# A minibinder against an Enterobacterales Bro-N domain-containing protein

Target sequence: MTNQLTFKAHTLETVEHDGKIWFTAATLAKALEYSRGDKITQLYSRNADEFTPCMSINLNLRFNGLNNSLREKAVRVFSLRGAHLISMFASTPVAKEFRRWLLDLIEEEAKRQQQALPVP

Starting binder: MSYKKKAEKLAKEKGLSPDFALFIAAYEVYEKFRAKKGGKMSKKDRKEVDKYLKLTIKLNKKLDKKESQ

Predicted complex (target, then binder):
């Protein structure tokens, strides 16, 4: 299972959950080239009413804590559509390019789903 | 060409659902107006950016119904 995508020179870690890929807020900050890792959480908080559970949720993710201990932390993650929406609120120079890249991925996902028989 | 007619063309050419084609088309209009830079946007330009931002968000939410069916 490969949990990475490439946007420009950035390797973006992804999380698989419920058959979808998700980006953490930290990953999106990297992709959008914000210097502060909390900028995406800030944008989300200001616009939270525009996000649905299909766009953003909290997941418990595992990471190495202090002294190399394994810990879990609730982390805000964004689907392809959620990442596209958050990047519409972004103001960095790369944001337009990132939105286009995400839209291509969303389109590919939609086409793949259409190749299967639709469920009404 | 209106965004709705653009969406019809996209759906036919790319084999996309009507709702997804509307989402893409609205987003593309939003980007067109957002890319009009000259330091200051006119009040009319800001209204168009806001209009299509809101429309794109609405259409994005509409795609949820397809995912939850």
């Amino acid at each position: 299972m490969t949990n990475q995508l490439t946007f420009k020179a950035h390797t973006l870690e992804t999380v698989e959950h419920d058959g979808k890929i998700w980006f953490t807020a930290a990953t999106l900050a990297k992709a959008l080239e914000y210097s502060r890792g909390d900028k995406i959480t800030q944008l989300y908080s200001r616009n939270a009413d525009e996000f649905t559970p299909c766009m953003s949720i909290n997941l418990n993710l595992r990471f190495n804590g202090l002294n190399n201990s394994l810990r879990e932390k609730a982390v805000r993650v964004f689907s392809l559509r959620g990442a596209h929406l958050i990047s519409m609120f972004a103001s960095t120079p790369v944001a337009k390019e990132f939105r286009r890249w995400l839209l291509d991925l969303i389109e590919e996902e939609a086409k793949r789903q259409q190749q299967a028989l639709p469920v009404p | 060409m209106s965004y709705k007619k653009k969406a019809e063309k996209l759906a036919k050419e790319k084999g996309l659902s009507p709702d997804f084609a509307l989402f893409i088309a609205a987003y593309e209009v939003y980007e067109k107006f957002r890319a009009k830079k000259g330091g200051k946007m006119s009040k009319k330009d800001r209204k168009e950016v806001d209009k299509y931002l809101k429309l794109t968000i609405k259409l994005n939410k509409k795609l949820d119904k397809k995912e939850s069916q």

The binder's helix 2 lies along target H84, M88, R99, L103 and E107, while helix 3 faces target E50, M55, R81 and L85. All structures and binding outcomes here come from modeling, not measurement. Each variant makes swaps in the incumbent, the best binder so far, and is compared with it. Residues belong to the binder unless marked as the target's.

## Around target R81 and M88

Problem: What do L53F, K61R and D64A do to the starting binder?

Solution: The variant is predicted to bind better and becomes the incumbent, carrying all three swaps forward. The larger F53 reaches target F89 as well as M88, and R61 keeps the salt bridge to target E50. A64 gives up a salt bridge to target R81 but nestles against it and target M55. Added nonpolar contact may outweigh that loss.

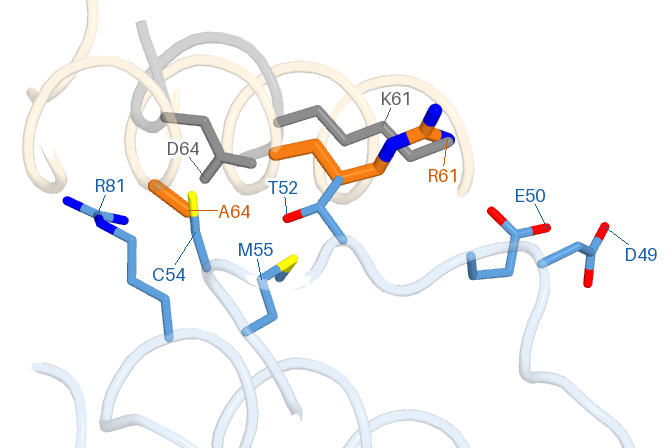
K61R and D64A near target E50, M55 and R81, with old side chains gray, new ones orange and target residues blue. These views use one predicted model apiece and draw its polar contacts as dashes; some don't hold up in repeat predictions, and the text doesn't count them.

Problem: How does the binder fare with Y27L, R61F and L63F?

Solution: Computed binding goes down sharply, and no reliable pose emerges. Leucine cannot make Y27's hydrogen bond to target R99, nor phenylalanine R61's salt bridge to target E50, so lost polar contacts are a plausible cause.

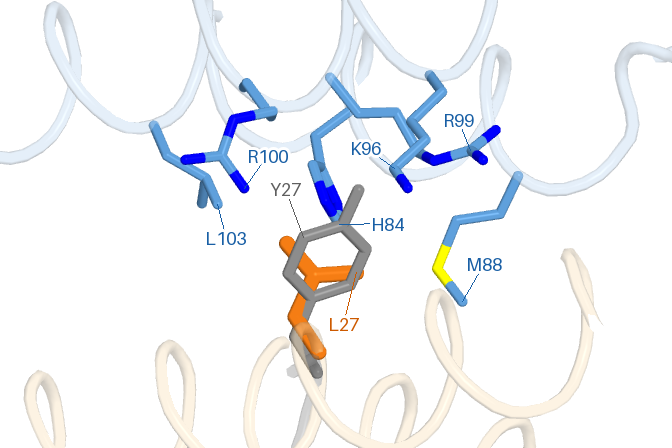
Y27L near target H84, R99 and L103.

Problem: What follows from N60D, E67V and S68A?

Solution: The variant is far less likely to bind, by the model, which cannot place it with confidence. In the incumbent, N60 hydrogen-bonds to target R81, including its backbone, and E67 pairs with its charge. Aspartate lacks asparagine's donor group and valine is uncharged, which may undo this network.

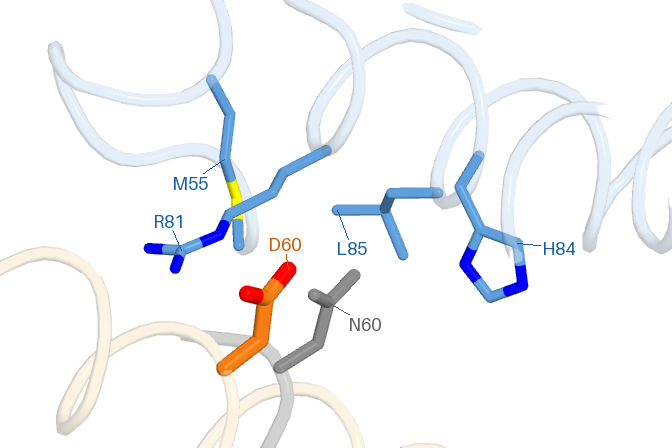
N60D near target M55 and R81.

Problem: What is the effect of T56S, A64S and E67A?

Solution: They are predicted to destabilize the complex greatly. S56, a methyl group smaller, only grazes target M88. S64 and A67 both lose target R81, and the unchanged N60 loosens its hold there too, suggesting that these contacts support one another.

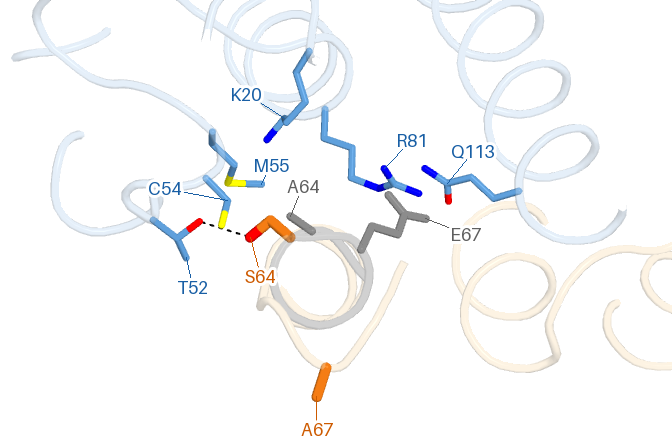
A64S and E67A near target M55 and R81.

Problem: How do K14V, I24F and N60L change the prediction?

Solution: The variant is predicted to bind much worse, with no dependable pose. Valine cannot keep K14's salt bridge to target E107, F24 adds bulk where I24 meets that same residue, and leucine lacks N60's hydrogen-bonding amide. Any of these could contribute.

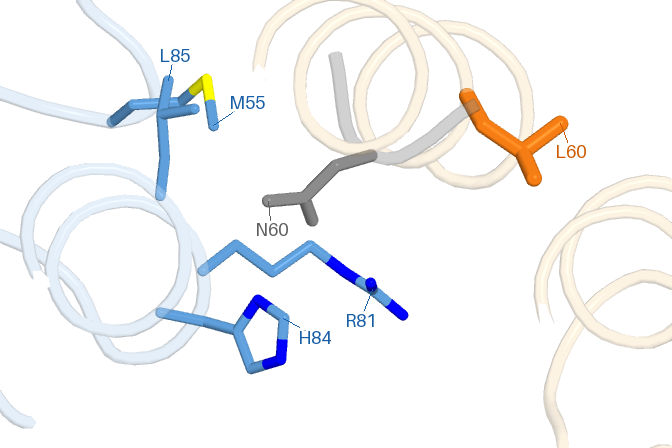
N60L near target M55 and R81, with the variant laid onto the incumbent's pose.

## Helix 2 and target residues 96 to 110

Problem: What happens with F20W, I57V and K65E?

Solution: Computed binding goes down. F20 lies against target I106, E107 and A110, whereas W20 keeps only I106 and reaches target R81. K14 also loses its salt bridge. With V57 still on target L85 and E65 peripheral, the bulky tryptophan is a possible culprit.

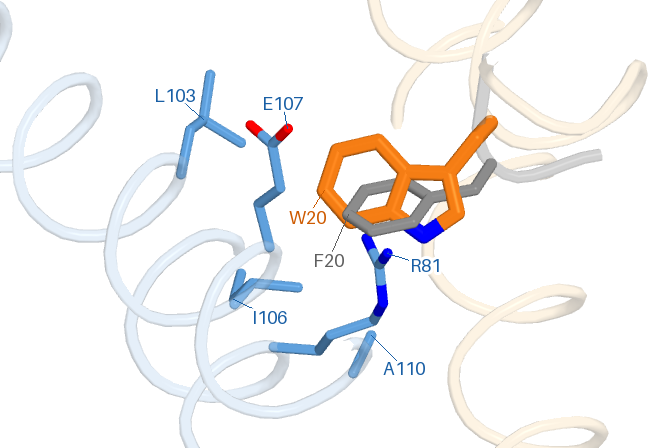
F20W near target R81, I106 and E107.

Problem: What do G15D, Y27F and E67D do?

Solution: The variant is much less likely to bind, by the model. F27 still contacts target H84, R99 and L103 but has no hydroxyl to bond with R99. The shorter D67 keeps the salt bridge to target R81 while losing its packing there and a backbone bond to target K20. D15 preserves the backbone bond to target Q114. Small chemical details appear to matter.

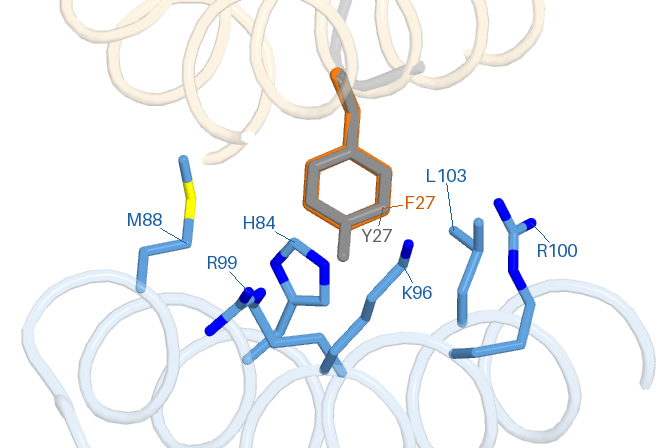
Y27F near target H84, R99 and L103.

Problem: How does a variant with Y27N, Y30D and E31Y compare?

Solution: It is predicted to bind far worse. N27 hydrogen-bonds to target H84 but loses target R99, D30 abandons target M88, and Y31 cannot keep the salt bridge to target R99. Small polar side chains probably cover this surface less well than two tyrosine rings.

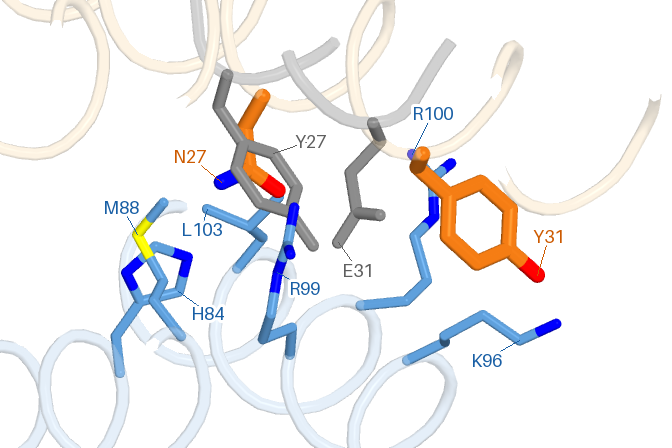
Y27N and E31Y near target H84, K96 and R99.

Problem: What is the result of F20M, E28Y and V49F?

Solution: Computed binding goes up, and this variant becomes the incumbent with all three swaps. Flexible M20 stays on target I106 and E107, Y28 brushes target R100 and L103, and F49 makes no lasting contact. E31 moves its salt bridge from target R99 to R100, and R34 gains hydrogen bonds to the backbone of target M88 and A90. These indirect changes may help, but no single swap can be credited.

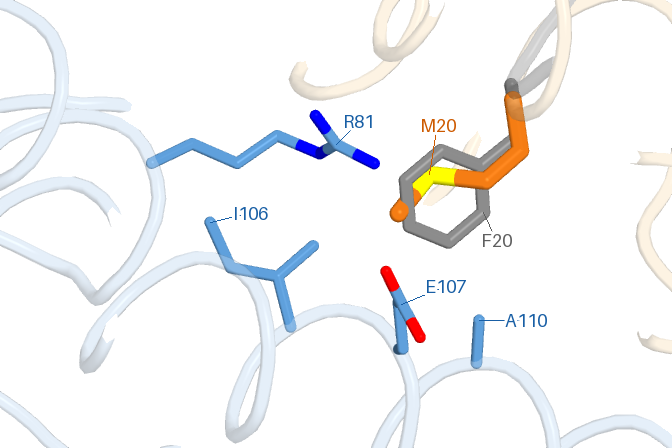
F20M near target I106 and E107.

## Polar contacts along helices 2 and 3

Problem: Where do F53R, R61L and E67Q leave the binder?

Solution: It is predicted to bind worse. Charged R53 scarcely meets the hydrophobic target M88 and F89, and L61 loses the salt bridge to target E50. Q67 trades its salt bridge for hydrogen bonds to target R81, E109 and Q113, which apparently cannot offset the losses.

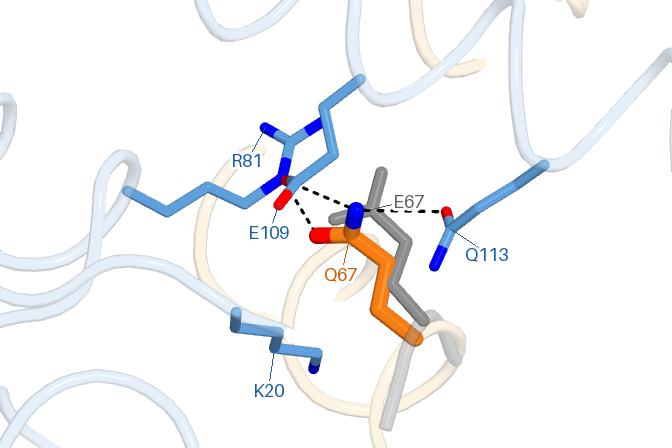
E67Q near target R81, E109 and Q113.

Problem: What comes of I24M, N60H and L63I?

Solution: They are predicted to destabilize the complex strongly. M24 adds target L103, I63 stays on target R81, and H60 hydrogen-bonds to target R81 and H84. However, position 60 loses target M55 and its bond to the target R81 backbone, so asparagine's exact fit may matter more than extra contacts.

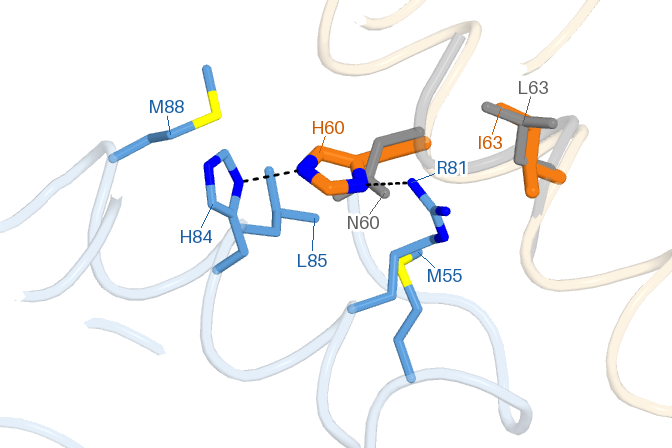
N60H and L63I near target R81, H84 and L85.

Problem: How do Y27T, R34F and E67Q affect the complex?

Solution: Computed binding drops steeply. Short T27 no longer reaches target R99, and Q67 again lacks the salt bridge to target R81. F34 removes a positive charge near target R99, but also R34's hydrogen bonds to the target backbone, which may be the greater cost.

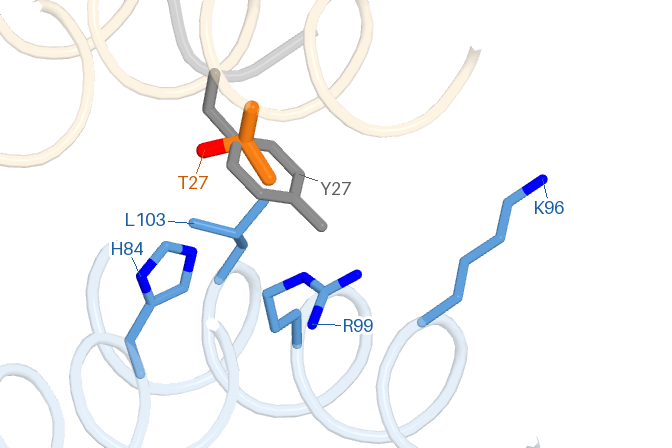
Y27T near target H84, R99 and L103.

Problem: What do I24P, R61A and A64L bring about?

Solution: The variant is far less likely to bind, by the model, and sits in a different pose. P24 leaves target E107, and neither A61 nor L64 holds a stable contact. Proline may distort helix 2, and leucine may crowd alanine's space beside target M55 and R81.

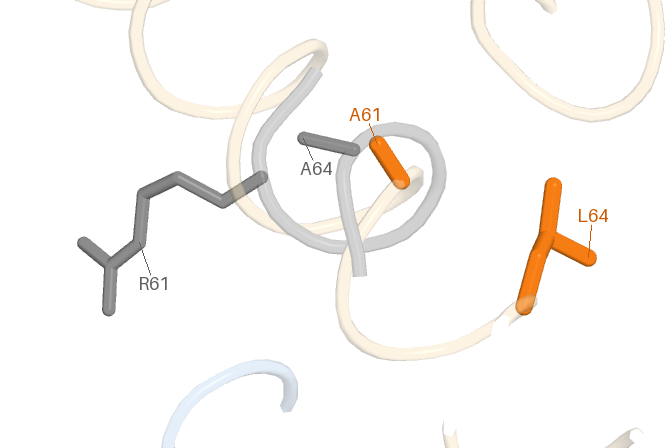
R61A and A64L, with the incumbent laid onto the variant's pose and no target residues drawn.

Problem: What happens after Y30Q, N60W and K65M?

Solution: The variant is predicted to bind much worse. W60 keeps a bond to the target R81 backbone and spreads toward target L103 and I106, while M65 meets target T52. Yet Q30 loses target M88, and K14 and M20 both lose target E107. The large ring may displace neighboring contacts.

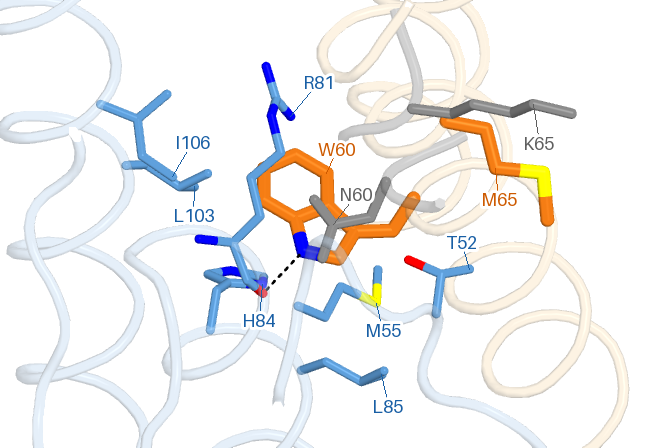
N60W and K65M near target T52, R81 and I106.

Problem: How does the binder respond to R61G, L63F and S68E?

Solution: Computed binding goes down by a wide margin. F63 and E68 retain their partners, target R81 and C54. Glycine, however, removes the salt bridge to target E50 and tends to weaken helices, a plausible explanation.

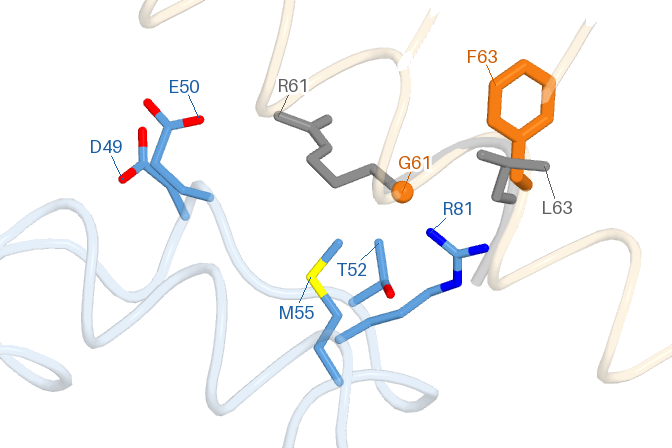
R61G and L63F near target E50, M55 and R81.

Problem: What do G15S, E31D and E67K change?

Solution: The variant is less likely to bind, by the model. S15 bonds through its backbone to target Q114, and D31 forms salt bridges with target K96, R99 and R100. But K67, now sharing the charge of target R81, leaves the interface, and A64 loses that residue too. These losses seem to outweigh the gains.

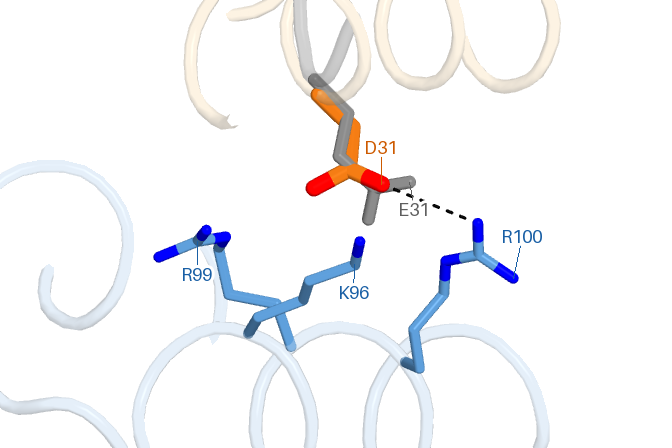
E31D near target K96, R99 and R100.

## What the target wants

The best design overall carries F20M, E28Y, V49F, L53F, K61R and D64A. It is predicted to bind better than the starting binder, and its interface is modeled with confidence.

Final binder: MSYKKKAEKLAKEKGLSPDMALFIAAYYVYEKFRAKKGGKMSKKDRKEFDKYFKLTIKLNRKLAKKESQ

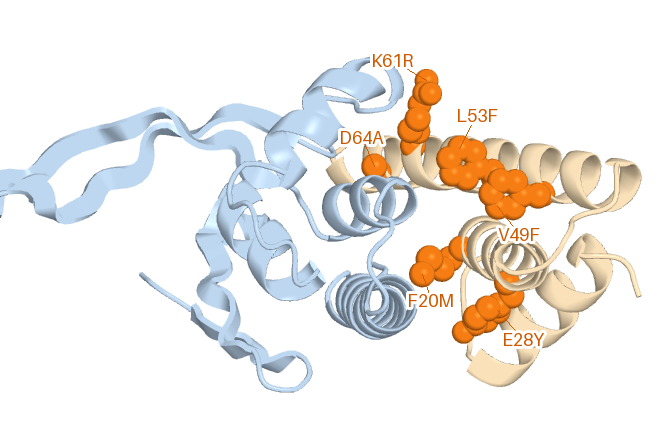
The final complex, with the target pale blue, the binder pale orange and side chains that differ from the start as orange spheres.

Because swaps always come in groups, preferences at single positions are inferences. On helix 3, the predictions favor surrounding target R81 with a hydrogen-bonding asparagine at 60, leucine at 63, a small alanine at 64 and an acidic glutamate at 67. They also favor a positive side chain at 61 for target E50, and phenylalanine at 53 over target M88 and F89.

On helix 2, they favor tyrosine at 27, with its ring against target H84 and L103 and its hydroxyl available to target R99. Y30 covers target M88, an acid at 31 faces the target's basic patch, and R34 bonds to the target backbone. Flexible, nonpolar M20 lies on target I106 and E107, and K14 from helix 1 pairs with the latter.

The predictions argue against replacing Y27, N60 or E67, even with close relatives, and against removing the charge at 61. Bulky side chains at 60 or 64, tryptophan at 20, and proline or glycine within the contacting helices also appear only in variants predicted to bind worse.